# Side-chain changes in a minibinder for a DNA polymerase III beta subunit-like protein

Our target is a DNA polymerase III beta subunit-like protein from Promicromonosporaceae.

Target sequence: MRTRSGFRDLVHGVIPEAKVIAEERDATLYVWTDATGARLIITTEGDLVRAVTTSYAGPLGARLADVRAADGGLAIAEIVDADDDVLAGVACELEELQLLGDAEDVPAADACLVGLGRSVEVFDGPEEFLASDASRMTFAGESADDETGEPMRFEPESFSPDGAFTMQVDAVARVNGTVLDVTRHEVERTGQAFTAAQVRTGGFEVTLCVPTGEPDLAPGQVVAANTYLVASVPSLLVA

Starting binder: SGRMRLSWEELSDLLQAMDDLLDANGDPSDDETDRFVRRFRRRHGIDEDDEILVRRITRMFEMLVILFI

In silico complex, binder last:
Amino acid sequence: MRTRSGFRDLVHGVIPEAKVIAEERDATLYVWTDATGARLIITTEGDLVRAVTTSYAGPLGARLADVRAADGGLAIAEIVDADDDVLAGVACELEELQLLGDAEDVPAADACLVGLGRSVEVFDGPEEFLASDASRMTFAGESADDETGEPMRFEPESFSPDGAFTMQVDAVARVNGTVLDVTRHEVERTGQAFTAAQVRTGGFEVTLCVPTGEPDLAPGQVVAANTYLVASVPSLLVA
Amino acid sequence: SGRMRLSWEELSDLLQAMDDLLDANGDPSDDETDRFVRRFRRRHGIDEDDEILVRRITRMFEMLVILFI
């Protein structure tokens, strides 16, 4: 057995410390929050576990409208600006999913949008990003070019909710953006080091969480990452 | 529906199997993870055609690796 906690030891170790934050219909939502802000979320129905997910307690840097349940235990929403104009559609996990109920008109609300990435590409600024392969658009694995033969490129602050437009909705998105703030964490229970970066993207913020490693992240850099998305909408807990 | 319906004992078995996968491979490929999840599904009698559930278990593994493991 390893000297650090693994999957089983983690989950079993935190269950006694987890708090019931919601009971709705046929499900109970248990949440454990590490001192770093990383969350483990367990949903049960009676004696059965329905979901185990994770998230992070980041700032409320986005605004979501028309939040509704989708297949596969996911949610679909519109990311909106301060005037409620749509910036992008999105598919994500939602921490408060069981609280949506049959509500027909979920009001737009402040949200934390967390992007969990296995890795991240880092650039000193927008020009380096634009010169790199990371900015190139592809279709079916092939480079996409404009009508003049030049490569089509993503803007340095751009959000591509790839999973929202598939036959089976998936909570995946490509996030390119400017690093606004960086916090390096170590989870004491397990020894995992991860980095949380506030990233300004296409008119809103995503908190990007990646395992801590090279390259190191710093404010002012541009980052590009493939992410799995988890949202939290705290106003759903008080409604 | 793509939701797990595992007893706590079954969840414990899944988590132990994930530990074993990570210990054996260090950084398992997407193919290795997918095969692991499909084998676990068959062993525990989970519907083989529930591709949404397979994806959900794979995502749980990946999310835990990023933040906690």

The structures and binding effects here are all model predictions, so experiments might tell a different story.

## 1. S7T

We begin with S7T, which is predicted to leave binding unchanged. Serine and threonine alike only graze the target's Asp47 and Leu48 from this binder loop, so the extra methyl group seems to have little to do. The starting binder remains our parent, the best design so far.

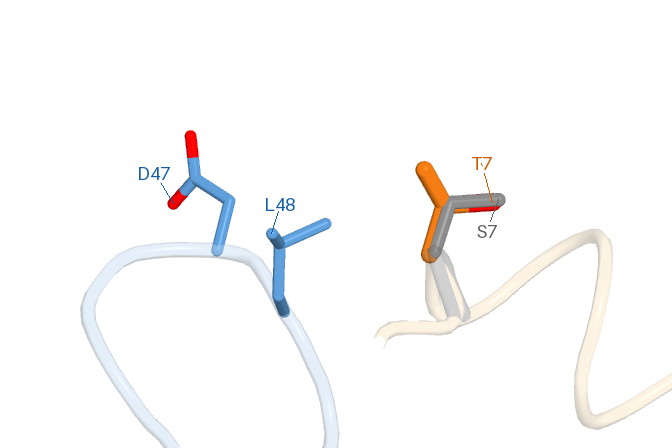
S7T beside target Asp47 and Leu48, with the old side chain gray, the new one orange and target residues blue. Only one of the repeated predictions is pictured each time, with dashes for its possible hydrogen bonds; the discussion ignores those that don't recur across predictions.

## 2. L67S

With L67S, in the binder's third helix, the design is less likely to bind, by the model. Leu67 nestles among target Ser55, Leu116, Phe194 and Cys209, whereas serine makes only glancing contacts. The binder's Phe68 picks up several of these partners, but apparently cannot make up for a small polar residue in a largely hydrophobic pocket. We keep leucine.

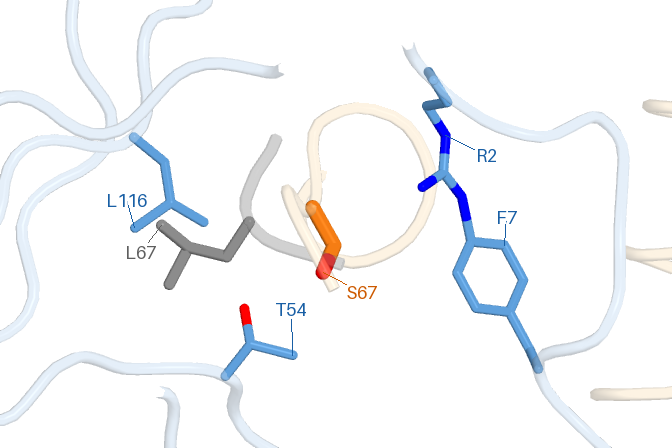
L67S, with the old binder laid onto the new pose, and target Arg2, Phe7, Thr54 and Leu116.

## 3. F68L

Next door, F68L makes no real difference to predicted binding. Leucine gives up the ring's contacts with target Trp32, Arg39 and Thr54, but retains Leu10, Ala38 and Val187 and adds Leu40. The backbone hydrogen bond to target Thr190 survives too. A smaller hydrophobic residue seems sufficient, though the parent stays as it is.

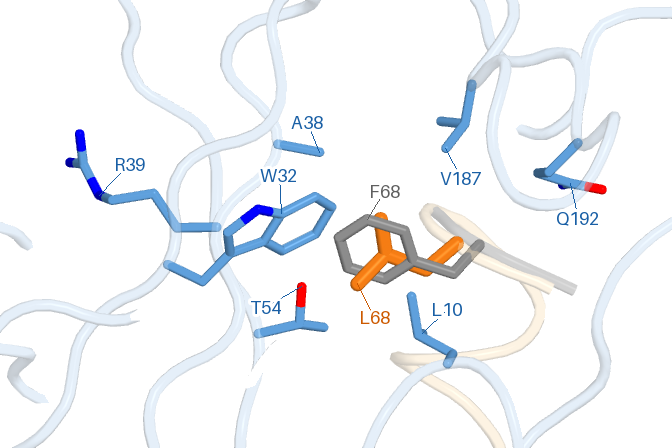
F68L among target Leu10, Trp32, Ala38, Arg39, Thr54 and Val187.

## 4. M63A

The M63A design is about as likely to bind as the parent, by the model. From the third helix, Met63 spans target Thr53, Thr54, Glu93, Leu116 and Tyr228, while alanine reaches only Thr54. We don't adopt the change, but notice that a well-connected residue can be dispensable.

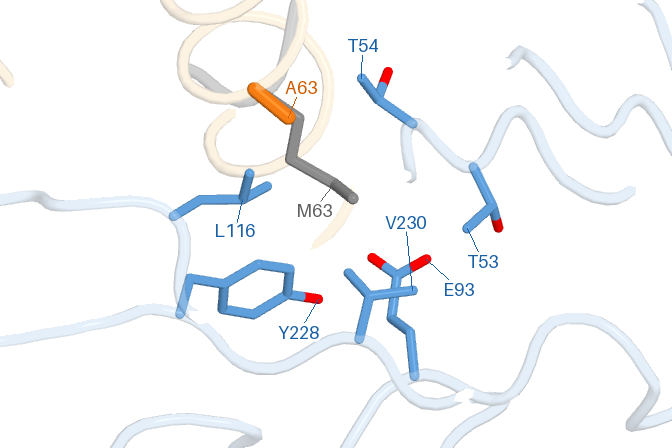
M63A with target Thr53, Thr54, Glu93, Leu116 and Tyr228.

## 5. M18T and F61Y

Together, M18T and F61Y are predicted to weaken binding. Met18 in the binder's first helix and Phe61 in its third both rest against target Phe7. Afterward, threonine has no steady partner, tyrosine only brushes target Thr3, and the pose shifts. Making Phe7's surroundings more polar is a plausible cause, though we cannot blame either change alone. Both are dropped.

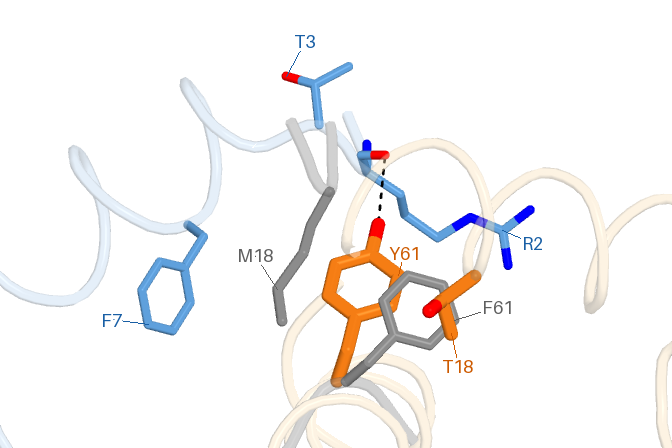
M18T and F61Y near target Arg2, Thr3 and Phe7.

## 6. I69G

At the binder's C-terminus, I69G is predicted to strengthen binding. Isoleucine lies against target Gly6 and Phe7, while glycine just skims Arg2, Phe7 and Gln192. The binder's Phe68 also trades target Arg39 for Leu40. Perhaps removing a branched side chain lets the tail settle more comfortably, but the contacts offer no firm explanation. This design becomes the parent.

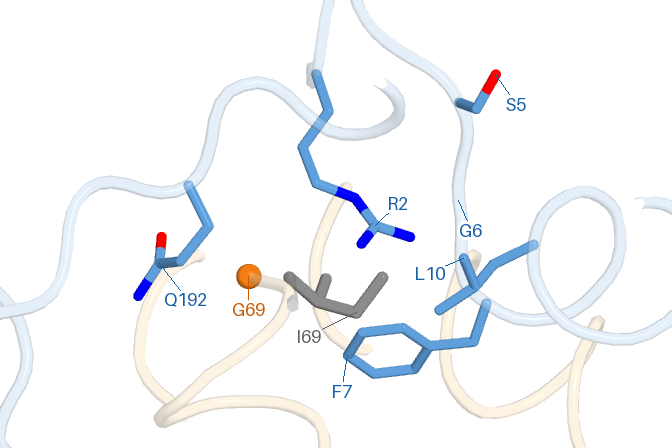
I69G with target Arg2, Gly6, Phe7 and Gln192.

## 7. I66M

Predicted binding holds steady with I66M, in the third helix. Like isoleucine, methionine covers target Leu116, Gly117, Val210 and Pro211 and keeps a backbone hydrogen bond to Gln192, although it no longer leans on Arg118. Either hydrophobic shape appears to serve, and we stay with isoleucine.

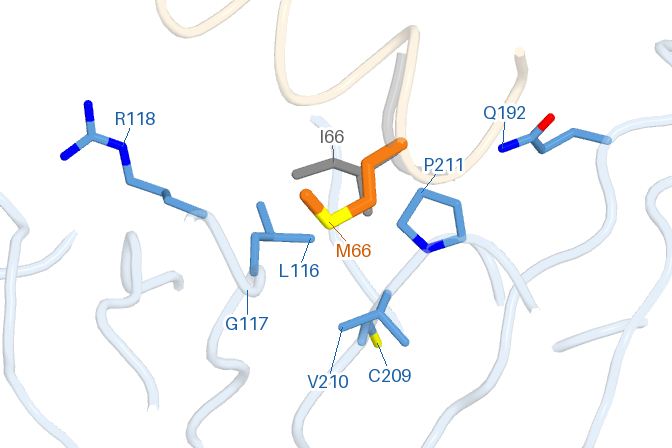
I66M with target Leu116, Gly117, Arg118, Gln192, Val210 and Pro211.

## 8. R59S

R59S leaves the design no more or less likely to bind, by the model. This third-helix position loses its salt bridge to target Asp170 but still touches Tyr228. Charge pairs compete with water, which may explain why this one is worth so little. The parent keeps arginine.

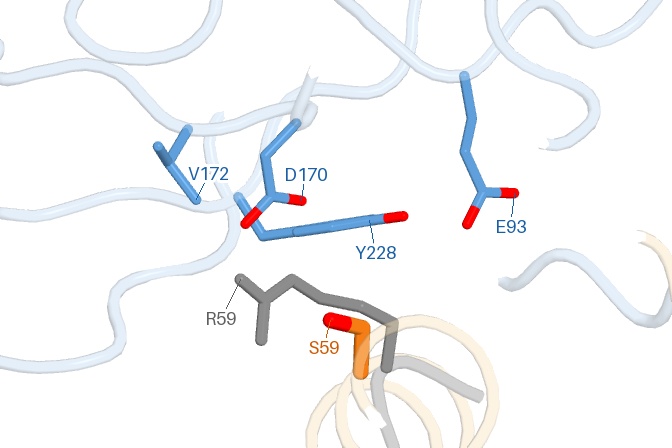
R59S near target Glu93, Asp170, Val172 and Tyr228.

## 9. Q16H and R56Y

Pairing Q16H with R56Y has essentially no predicted effect on binding. In the first helix, histidine lies against target Arg8 just as glutamine does. In the third, tyrosine exchanges arginine's contact with target Gly72 for one with Ala51 and a hydrogen bond to the Val52 backbone. It looks like an even trade, and neither change goes forward.

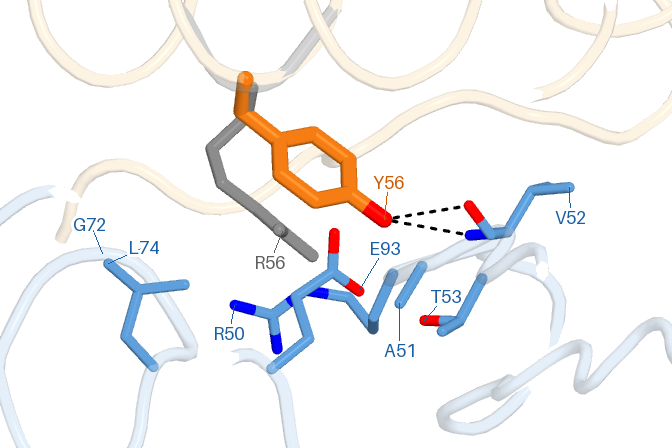
R56Y with target Arg50, Ala51, Val52 and Gly72.

## 10. D30A

In the second helix, D30A is predicted to be neutral for binding. Alanine cannot maintain the salt bridge to target Arg118, but the binder's Asp27 forms one instead, possibly covering the loss. We continue with the same parent.

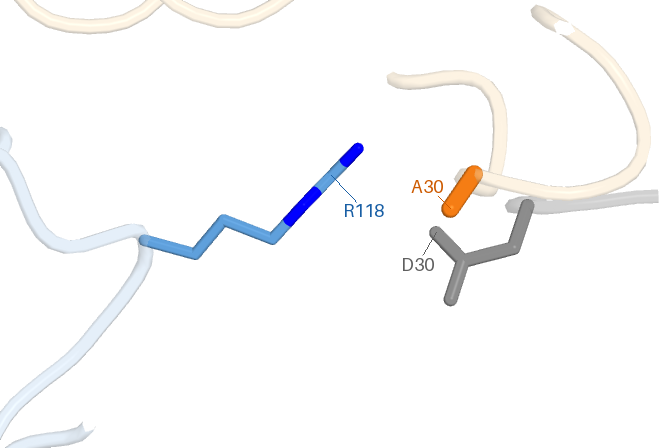
D30A beside target Arg118.

## 11. R3E and F36M

The design combining R3E and F36M is more likely to bind, by the model. In the binder's opening loop, Arg3 puts a positive charge near target Arg50, and glutamate turns that repulsion into a salt bridge. The backbone of binder Met4 also gains a hydrogen bond to Arg50, though that appears in neutral designs too.

Position 36, in the second helix, has no steady target contact before or after. The charge reversal is therefore the likelier explanation, but no design tests it alone. Both changes enter the parent.

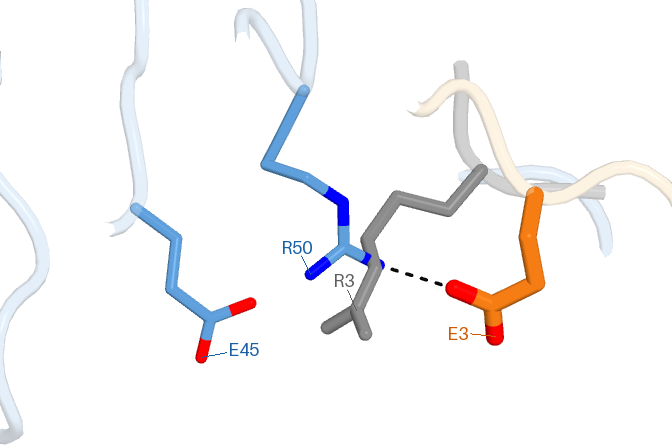
R3E with target Glu45 and Arg50.

## 12. R59W and M63T

With R59W and M63T, predicted binding stays about level. Tryptophan forfeits the salt bridge to target Asp170, adds Val172 and keeps Tyr228. Threonine preserves methionine's contacts with target Thr54, Leu116 and Tyr228. This fits the tolerance we have seen at both positions, and the parent stands.

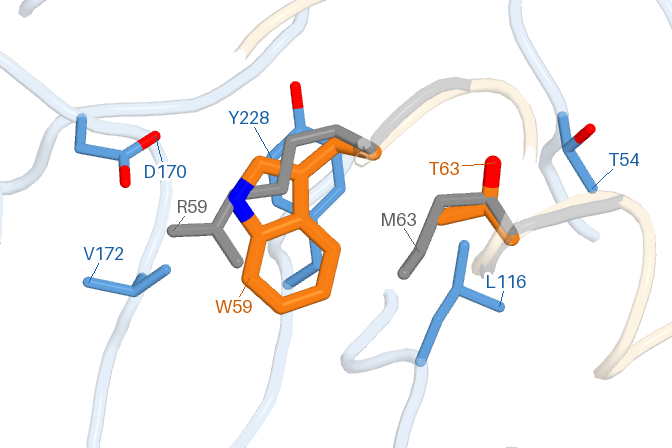
R59W and M63T with target Thr54, Leu116, Asp170, Val172 and Tyr228.

## 13. L22W

L22W, in the first helix, is predicted neither to strengthen nor to weaken binding. Tryptophan meets target Phe7 as leucine does, while binder Met18 loses touch with that ring. The added bulk may simply redistribute the packing, and leucine stays.

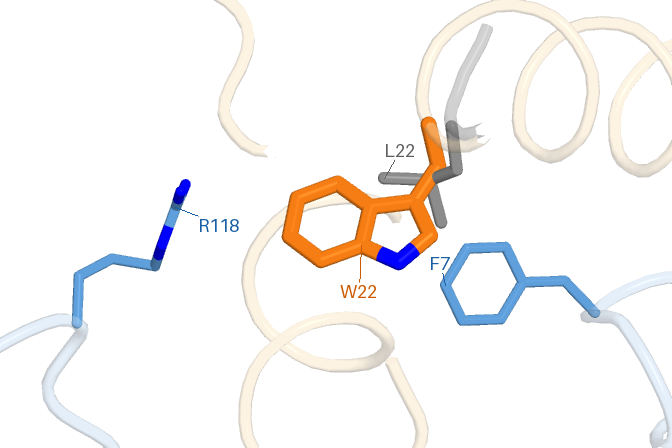
L22W near target Phe7 and Arg118.

## 14. S1N and G69H

Changing both ends, with S1N and G69H, gives much the same predicted binding. Ser1 has no steady partner, and asparagine only grazes target Asp71 and Gly72. Histidine settles against target Phe7, which glycine merely brushes. So a larger residue seems acceptable at position 69, and size alone is unlikely to explain isoleucine's disadvantage. We keep neither change.

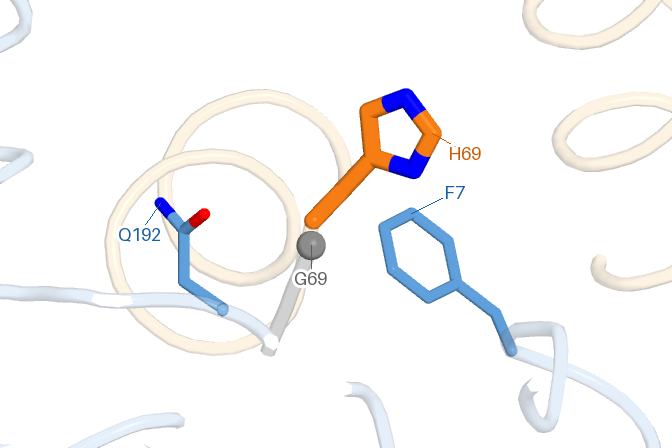
G69H beside target Phe7 and Gln192.

## 15. M60G

M60G is predicted to weaken binding greatly. Met60 presses against target Val52, whereas glycine makes only faint contact with Thr54. The binder's Met4 also loses its hold on target Arg50. Glycine probably leaves a gap and may destabilize the third helix as well, since its flexible backbone is costly to order. We retain methionine.

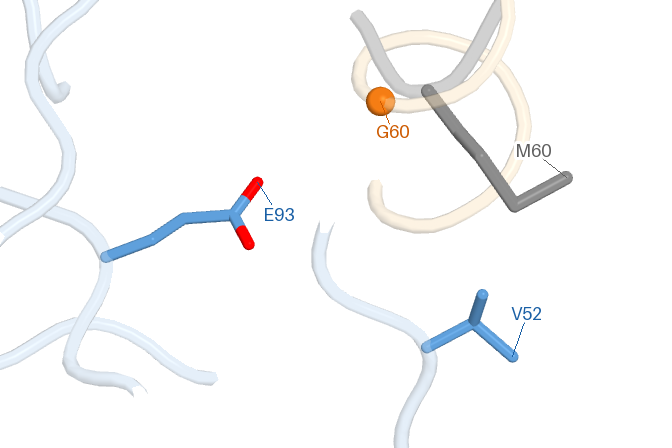
M60G with target Val52 and Glu93.

## 16. D19Y

D19Y makes the design less likely to bind, by the model. From the first helix, Asp19 hydrogen-bonds to the backbone of target Phe7 and Arg8, at the start of a helix, where exposed amide groups suit a carboxylate. Tyrosine instead lies along target Thr3, Arg4 and Phe7 and bonds to the Arg4 backbone, while binder Ser12, Leu15 and Met18 lose contacts nearby. Losing that helix cap plausibly accounts for the result, and aspartate stays.

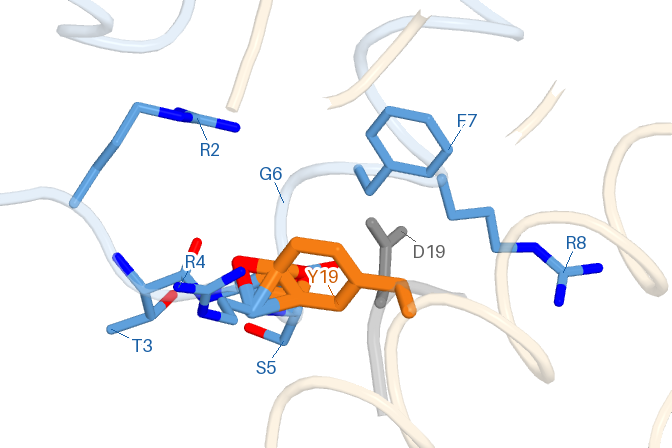
D19Y with target Thr3, Arg4, Gly6, Phe7 and Arg8.

## What this target wants

Our best design carries R3E, F36M and I69G, and by the model it is far more likely to bind than the start.

Final binder: SGEMRLSWEELSDLLQAMDDLLDANGDPSDDETDRMVRRFRRRHGIDEDDEILVRRITRMFEMLVILFG

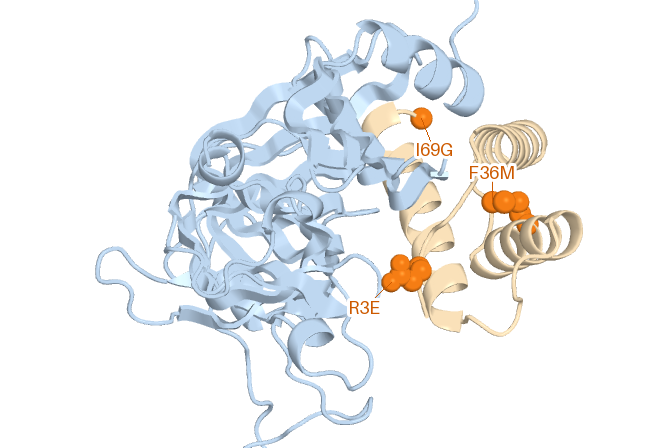
The final complex, with the target pale blue, the binder pale orange and side chains that differ from the start as orange spheres.

The predictions favor a hydrophobic face on the binder's third helix, with Met60 against target Val52 and Leu67 in the pocket lined by target Leu116, Phe194 and Cys209. Binder positions 66 and 68 extend that face and each accept another hydrophobic shape. Around target Phe7, the binder's Met18 and Phe61 are preferred as a pair to their more polar replacements.

Among polar contacts, the predictions favor binder Asp19 at the start of the target helix, and probably an acidic residue at position 3, opposite target Arg50. The salt bridges from binder positions 30 and 59 seem optional, and position 63 tolerates smaller side chains.

The choices to avoid, by the model, are glycine at binder position 60 above all, then serine at 67, tyrosine at 19, isoleucine at 69 and, less certainly, a positive charge at 3.